A Nanobody Against a Spirochaetales Helix-Turn-Helix Domain Protein

A tyrosine on one helix of the target, a helix-turn-helix domain protein from Spirochaetales, lay amid residues from all three complementarity-determining regions (CDRs) of a designed nanobody. Its ring offered a surface for nonpolar contact, and its hydroxyl a partner for hydrogen bonding. All structures and binding effects described here were computed, and none was measured.

Target sequence: MSSVDIRKIFGENVKYYRKKSGMSQEQFAEKLEISPNHLSVIETGGKFVTYKLLERIVAAFDVMPAALFFTPGTASFDDTLQNKINSIIKEELETATLEISKRLAKL

Starting nanobody: QVQLQESGGGLVQAGGSLRLSCAVSGSTVRLIRYDWYRQAPGKQRELVASLMGKSITNYADSVKGRFTITRDNAKNTVYLQMNSLKPEDTAVYYCHAEPDRAFSGYGEYDYWGQGTQVTVSS

Modelled complex:
């Protein structure tokens, strides 16, 4: 039985988005109004967050909350192929939708 | 498919100002970060400014205090305001965007515009 460590998943995503933003832990901790040590513990999965702090993190990055629970590395060759298939389906549906719209505009 | 289209380049005298625009159109892929890069003749492309989220910005030291990146969500357009221009700012400027890895499925692709020339005469 494997266990999901929500704090570790969350912390890794917070770290990912912070690094993508170019901020240091000190800079981001200041923005969140917490200590740098508190942020460090969150990023390593040692501590979770209150819902209010979660909302501040979401607002700071302007991400959907679900992004903070994304599990990288679950993509596989099969996931990649499925994503390609879904993209093709989406393009075909968009093409059909456009064609339907053109035909309706002629009524 | 996300498309980025730059505009607003041109010839300007040293000390002048320009505002570049990058219109974002196409796919519903969620974008997380917007950048301006520039490439002068004979030099490598360099990051000039970045914007993540609503207000997280970074600037190259050479442009800090003179350039400002902003985004107008209603127009789906990213801007680079360039003030106090110098001949050293002469380059092709490129708009660049990164998708949010959580929602892209194919989020390994970066999106680039075709570039707009900025020429600053002395």
């Amino acid at each position: 039985m494997s266990s999901v460590d929500i704090r570790k998943i969350f912390g890794e995503n917070v770290k990912y988005y912070r690094k993508k933003s170019g901020m240091s832990q000190e800079q981001f901790a200041e923005k969140l109004e917490i200590s740098p040590n508190h942020l460090s513990v969150i990023e390593t999965g040692g501590k979770f967050v209150t819902y209010k702090l979660l909302e501040r993190i979401v607002a700071a990055f302007d991400v959907m909350p679900a992004a903070l629970f994304f599990t990288p590395g679950t993509a596989s060759f099969d996931d990649t192929l499925q994503n390609k298939i879904n993209s093709i389906i989406k393009e075909e549906l968009e093409t059909a939708t456009l064609e339907i719209s053109k035909r309706l505009a002629k009524l | 498919q996300v498309q980025l289209q730059e505009s607003g380049g041109g010839l300007v005298q040293a000390g002048g100002s320009l505002r570049l625009s990058c219109a974002v159109s196409g796919s519903t892929v969620r974008l997380i970060r917007y950048d301006w890069y520039r490439q002068a003749p004979g030099k490598q492309r360099e990051l000039v400014a970045s914007l993540m989220g609503k207000s997280i910005t970074n600037y190259a030291d050479s442009v800090k205090g003179r350039f400002t990146i902003t985004r107008d969500n209603a127009k789906n357009t990213v801007y680079l305001q360039m003030n106090s221009l110098k001949p050293e700012d002469t380059a092709v400027y490129y708009c660049h965007a990164e998708p949010d890895r959580a929602f892209s499925g194919y989020g390994e692709y970066d999106y680039w515009g075709q570039g707009t020339q900025v020429t600053v005469s002395s």

Residues are numbered sequentially along each chain, without an antibody numbering scheme. The tyrosine was target Tyr17. Around it, the binder's CDR1 reached target Lys20 and the loop from Asp62 to Met64, CDR2 covered Ser21, Met23 and Phe61, and CDR3 extended toward Asn13, Tyr16, Ala67 and Phe70. Each candidate was made by mutating the template, the best binder up to that point, and was compared with it.

1. From what the model showed, Ile56Arg/Asp100Asn likely diminished binding greatly. Ile56 in CDR2 had rested against target Ser21 and Met23, while Asp100 in CDR3 had lain against target Tyr17 and hydrogen-bonded to it. The candidate could not be placed reliably. A charge in a largely nonpolar contact or a weaker hydrogen-bond acceptor could have been responsible, and the template was kept.

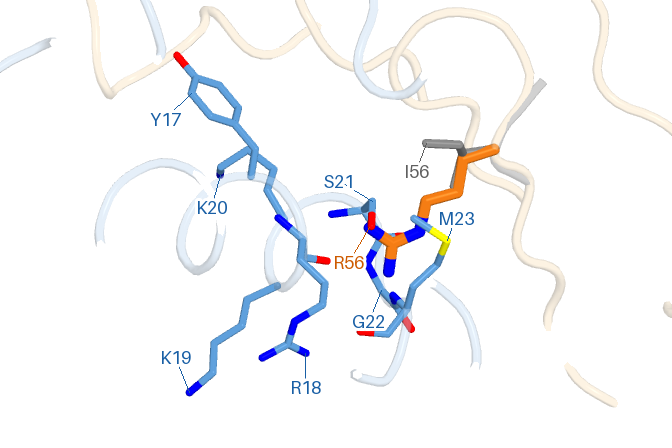
Ile56Arg near target Ser21 and Met23, with the old side chain gray, the new one orange and target residues blue. The close-ups each come from a single predicted structure, whose polar contacts are dashed; a bond that most other predictions lack is treated as absent in the text.

2. Our model suggested that Ser27Lys did not appreciably affect recognition of the target. Neither side chain at this CDR1 position made a lasting contact, so the added charge had no evident partner. Nearby, binder Arg30 lost its contact with target Met64 at little apparent cost. The mutation was not retained.

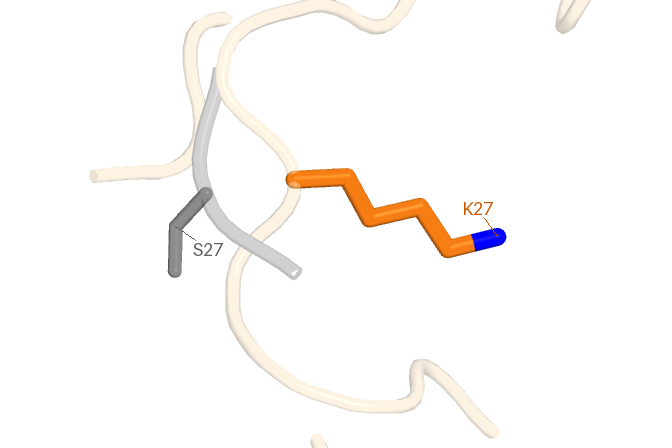
Ser27Lys, with no target residue close enough to be drawn.

3. The variant Ala102Gly was predicted to be strongly destabilizing for binding. The methyl group of this CDR3 alanine had fitted against target Ala67 and Phe70, and without it no dependable complex emerged. Glycine probably both vacated a small hydrophobic niche and made the loop more flexible. Alanine stayed.

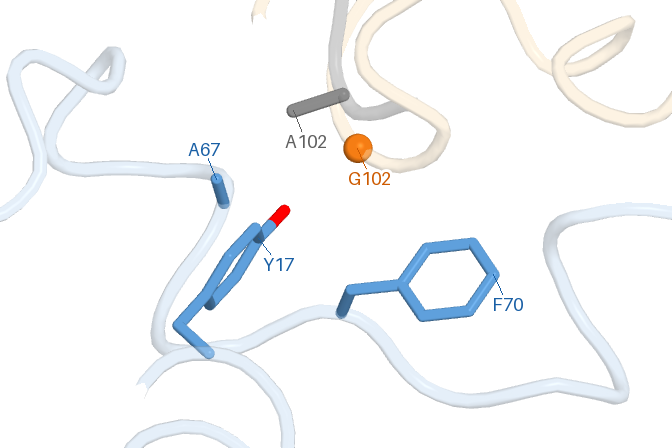
Ala102Gly beside target Tyr17, Ala67 and Phe70.

4. After Gly53Tyr/Tyr106Thr, the binder was expected to bind far more loosely. Gly53 in CDR2 had grazed target Ala60, Phe61 and Asp62, and Tyr106 in CDR3 had just reached target Ile85. The model found no convincing placement for the candidate, which was dropped. A tyrosine may have been too bulky where a glycine approached the target, although the loss of the CDR3 ring could also have contributed.

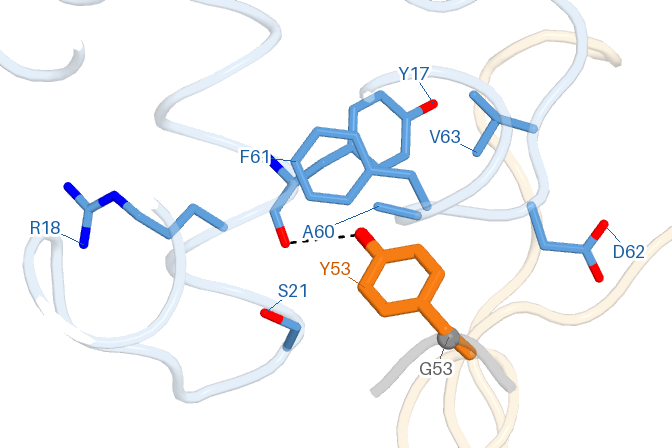
Gly53Tyr near target Ala60, Phe61 and Asp62.

5. According to the model, Met52Phe likely enhanced binding. The new CDR2 side chain met the same target residues as the old one: Tyr17, Lys20, Ser21 and Phe61. The gain therefore seemed to lie in the quality of fit, since a rigid ring can suit a site bordered by aromatic residues and gives up less freedom on binding than methionine. This candidate became the template.

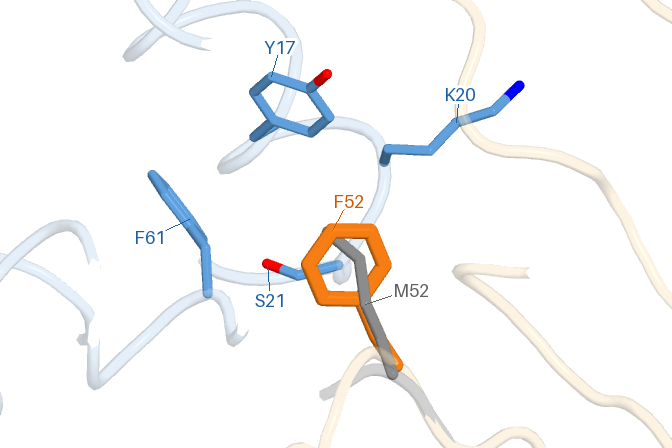
Met52Phe among target Tyr17, Lys20, Ser21 and Phe61.

6. The calculations suggested that Ile56Leu/Arg101Asn severely hindered recognition. Ile56 had covered target Ser21 and Met23, while Arg101 in CDR3 had hydrogen-bonded to target Asn13 and lain along Tyr16 and Phe70. No reliable arrangement was obtained. Asparagine, short and uncharged, was the more drastic substitution, but its effect could not be separated from that of leucine. Neither was kept.

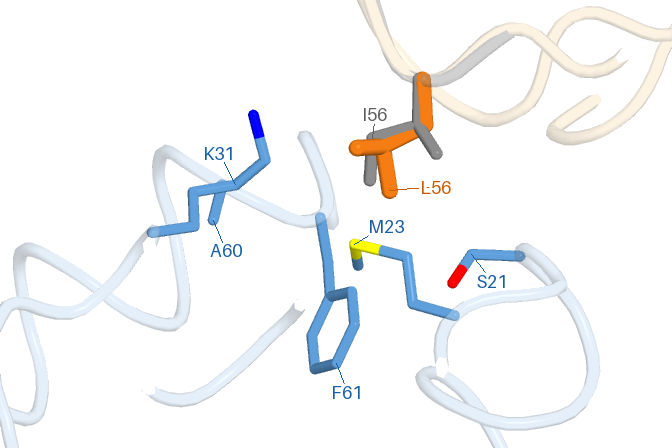
Ile56Leu near target Ser21, Met23 and Lys31.

7. Tyr109Pro was computed to be destabilizing for binding. Neither residue at this late CDR3 position held a steady contact with the target, yet the binder settled differently. Direct contacts did not explain the loss; proline may have altered the loop by restricting its backbone. The template was unchanged.

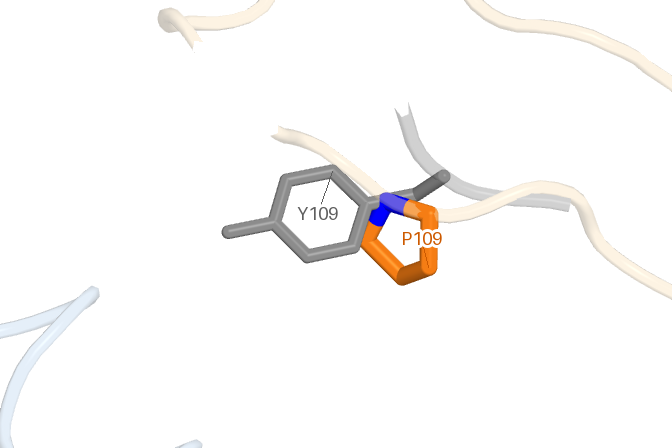
Tyr109Pro, with no target residue within drawing distance.

8. With Ser55Asp/Ser104Ala, the binder was predicted to bind more tightly. Ser55 in CDR2 had lacked a regular partner, whereas the aspartate formed a salt bridge with target Lys31, which neighboring binder Ile56 now touched as well. In CDR3, the alanine gave up a faint contact with target Ser76. The new charge pair was the most plausible explanation, though it was not tested alone. Both mutations entered the template.

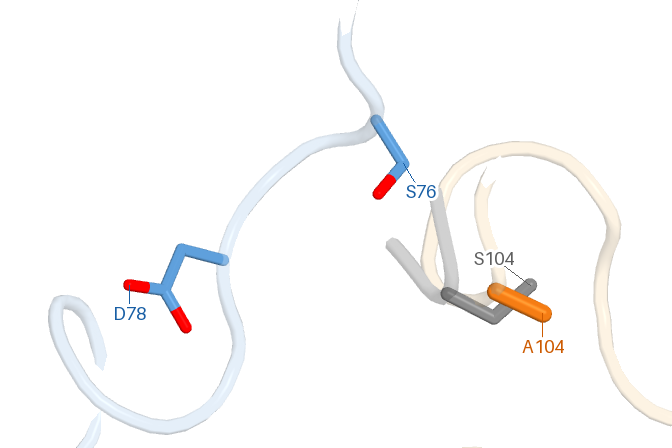
Ser104Ala near target Ser76 and Asp78.

9. From the model's results, Thr28Arg/Arg101His likely weakened binding by a wide margin. Position 28 in CDR1 stayed clear of the target with either residue. His101 lost the hydrogen bond to target Asn13 and only brushed Tyr16 and Phe70, presumably for lack of reach. A new salt bridge between binder Arg30 and target Asp62 did not compensate, and the candidate was set aside.

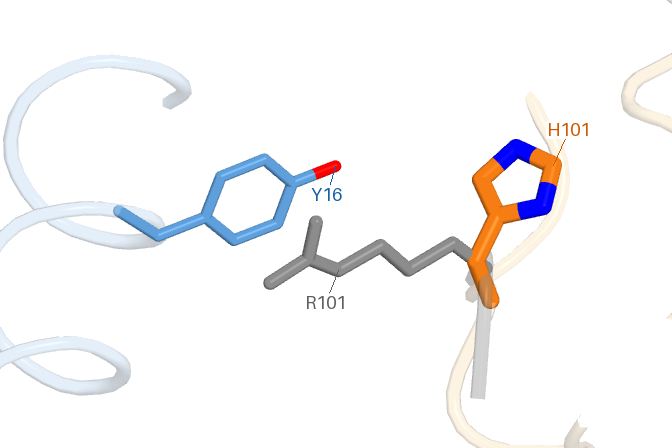
Arg101His beside target Tyr16.

10. Our model indicated that Ile56Leu/Ala104Ile hindered recognition. Leucine preserved the contacts with target Ser21, Met23 and Lys31, position 104 remained without a partner, and binder Arg30 gained a salt bridge to target Asp62. These contacts did not account for the decline. Altered branching at position 56 or extra bulk in CDR3 might have mattered, and the template stood.

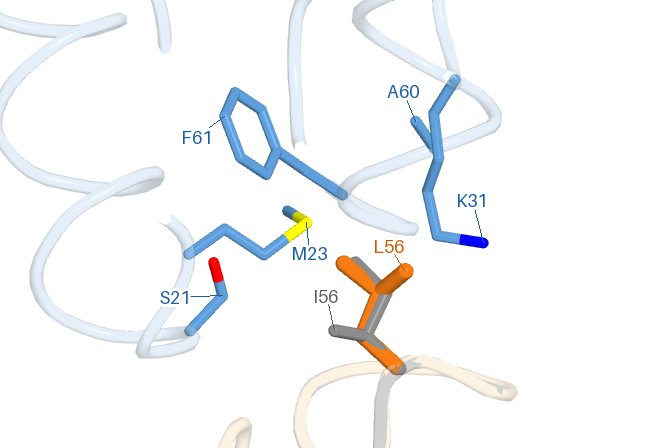
Ile56Leu alongside target Ser21, Met23 and Lys31.

11. The predicted effect of Arg33Asn/Arg101Lys on binding was strongly destabilizing. Arg33 in CDR1 had hydrogen-bonded to the backbone of target Lys20, and Arg101 had engaged target Asn13, Tyr16 and Phe70. The candidate had no trustworthy bound position and was discarded. Asparagine may have been too short at position 33, while lysine at 101 kept the charge but lacked arginine's flat guanidinium group.

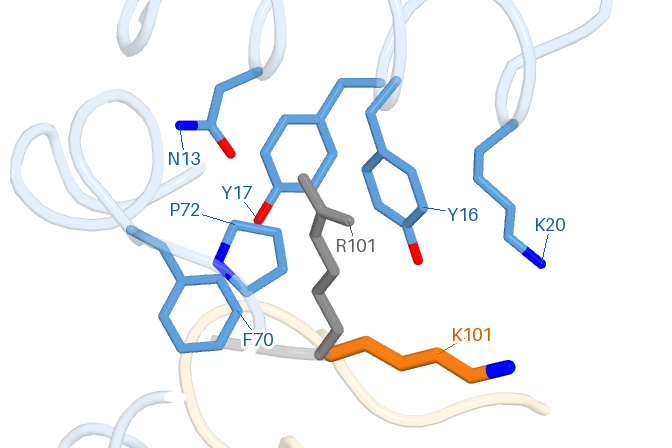
Arg101Lys near target Asn13, Tyr16 and Phe70.

12. After Ala102Arg/Ala104Thr, the binder was expected to hold the target much more loosely. Thr104 found no partner. Arg102 gave up target Ala67, hydrogen-bonded to Asn13 and lay against Tyr16, Tyr17 and Phe70, largely taking over the site of binder Arg101. As the binder moved, Arg101 lost its former contacts and came near the like charge of target Lys20. The new arginine thus seemed to displace interactions more than add them, and the pair was not adopted.

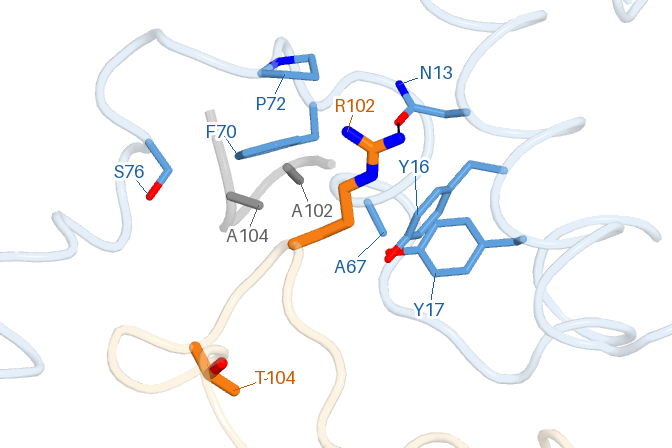
Ala102Arg/Ala104Thr with target Asn13, Tyr16, Tyr17, Ala67 and Phe70.

13. As modelled, Arg30Tyr likely had little effect on binding. The CDR1 arginine had touched target Met64, whereas the tyrosine made no persistent contact and the binder sat somewhat differently. Together with its changing partners in earlier candidates, this suggested that Arg30 contributed little. It nevertheless remained in the template.

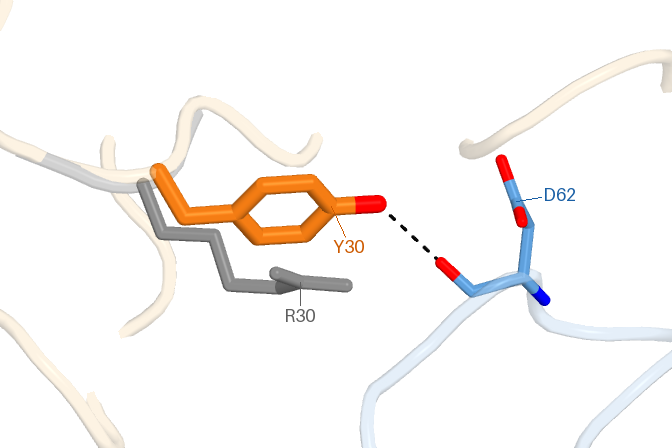
Arg30Tyr near target Asp62.

14. Our model suggested that Ile56His/Tyr106Ser greatly impaired recognition. Histidine still met target Ser21 and Met23 but no longer reached Lys31. Neither residue at position 106 was in steady contact with the target. The more polar ring may have suited the methionine surface poorly, or Tyr106 may have supported CDR3 from within; the single lost contact hardly explained so large a drop. Both original residues were kept.

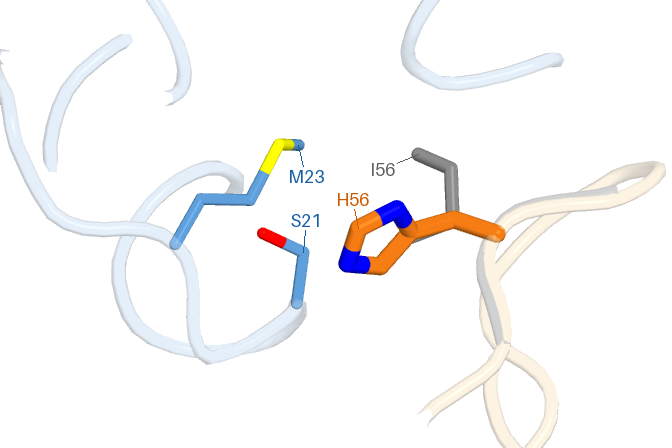
Ile56His beside target Ser21 and Met23.

15. The variant Arg101Lys/Gly105Asp was calculated to destabilize binding severely. Lysine retained target Tyr16 but lost Asn13 and Phe70, and the binder changed position. Asp105 gained no partner and may have constrained a loop that needed glycine. Positive charge alone appeared insufficient at position 101, although the second mutation left this uncertain. The template was retained.

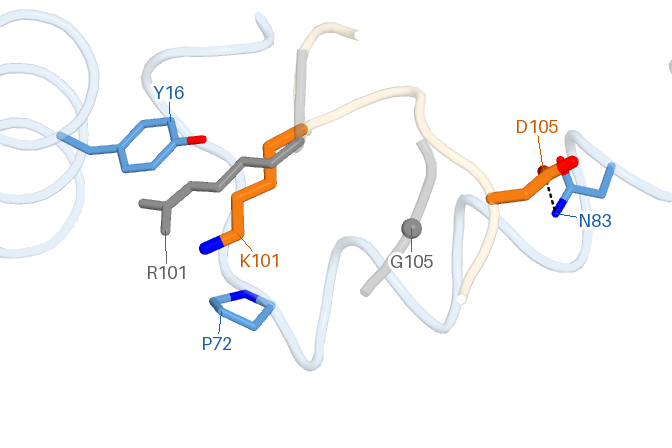
Arg101Lys/Gly105Asp with target Tyr16, Pro72 and Asn83.

16. Following Ala102Arg/Glu108Asp, the binder was predicted to bind far less tightly. Position 108 in CDR3 had no stable contact before or after. Arg102 again left target Ala67, bonded to Asn13 and spread over Tyr16, Tyr17 and Phe70, this time reaching Pro72. The binder shifted, and its Arg101 was again driven toward target Lys20. The same rearrangement with a different companion mutation implicated Arg102, and the candidate was not carried forward.

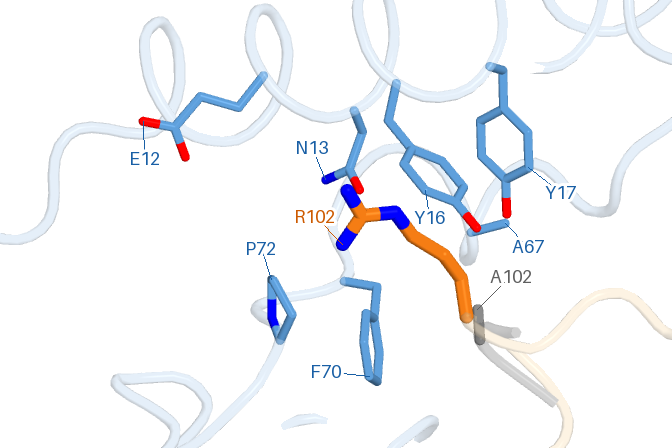
Ala102Arg among target Asn13, Tyr16, Tyr17, Phe70 and Pro72.

17. From what the model showed, Asp100Val likely reduced binding sharply. Valine could not hydrogen-bond to target Tyr17 through its side chain and scarcely touched it. In the repositioned binder, Phe103 lost target Met64, while Arg101 gained a salt bridge to target Glu12 and a backbone hydrogen bond to Tyr17, and Arg30 paired with target Asp62. These gains did not offset the loss, which suggested that the aspartate anchored CDR3. Asp100 stayed.

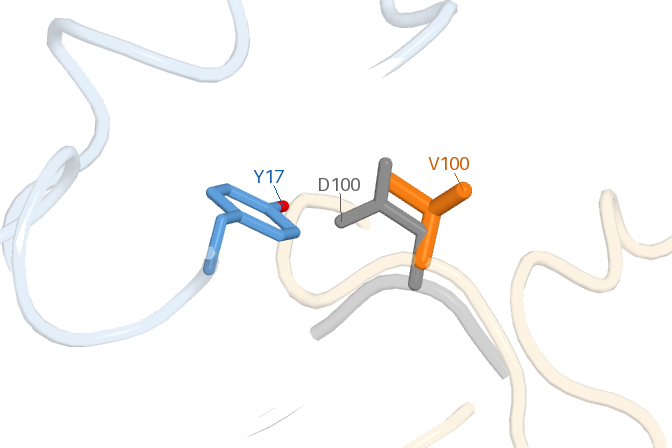
Asp100Val beside target Tyr17.

18. Our model suggested that Arg33Lys/Pro99Ala enhanced recognition. Lys33 rested against target Lys20 in place of arginine's hydrogen bond to its backbone, while position 99 in CDR3 made no lasting contact in either form. The contacts gave no clear reason for the gain. Lysine may have fitted better, or removing proline may have let the adjoining residues settle. Both mutations were carried forward.

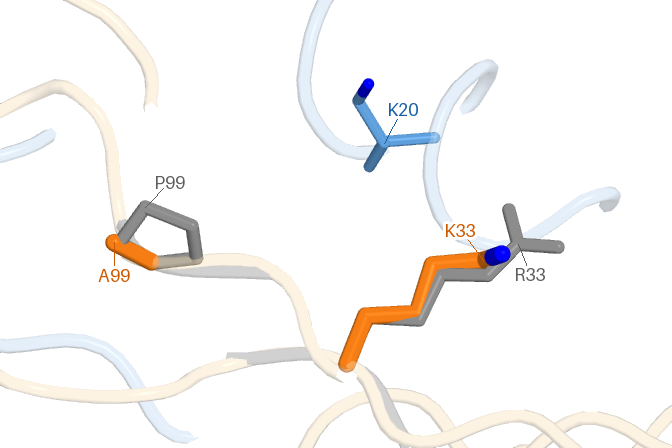
Arg33Lys/Pro99Ala with target Lys20.

This last template was the best design overall, carrying Arg33Lys/Met52Phe/Ser55Asp/Pro99Ala/Ser104Ala. It was predicted to bind far better than the starting nanobody, with moderate confidence in the modelled interface.

Final nanobody: QVQLQESGGGLVQAGGSLRLSCAVSGSTVRLIKYDWYRQAPGKQRELVASLFGKDITNYADSVKGRFTITRDNAKNTVYLQMNSLKPEDTAVYYCHAEADRAFAGYGEYDYWGQGTQVTVSS

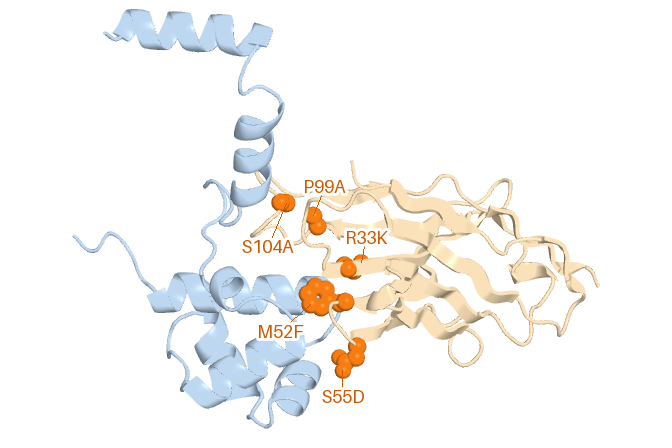
The final complex, with the target pale blue, the binder pale orange and side chains that differ from the start shown as orange spheres.

In this complex, binder Ala102 and Phe103 also touched target Phe77, with a backbone hydrogen bond from Ala102, and Phe103 reached Asp78. Binder Gly105 hydrogen-bonded to target Ser76, and binder Glu108 to target Tyr16. None of these contacts could be assigned to a single mutation.

The predictions favored a precisely fitted CDR3: an aspartate at binder position 100 for target Tyr17, an arginine at 101 to span target Asn13, Tyr16 and Phe70, and an alanine at 102 against target Ala67 and Phe70. The case for Arg101 rested on paired mutations, but every replacement fared much worse. In CDR2 they favored an aromatic ring at 52 between target Tyr17 and Phe61, isoleucine at 56 against target Met23 and, less certainly, an acid at 55 facing target Lys31. Lys33 and Ala99 were favored as a pair. Binder Glu98, paired with target Lys20, and Asn58 and Phe103 belonged to the interface but were never varied, while positions 27 and 30 tolerated the substitutions tried.

The predictions argued against glycine or arginine at binder position 102, a nonpolar residue at 100 and proline at 109, and more tentatively against bulk at 53 or the loss of Tyr106. New salt bridges at the edge of the site did not make up for disturbing the contacts around target Tyr17.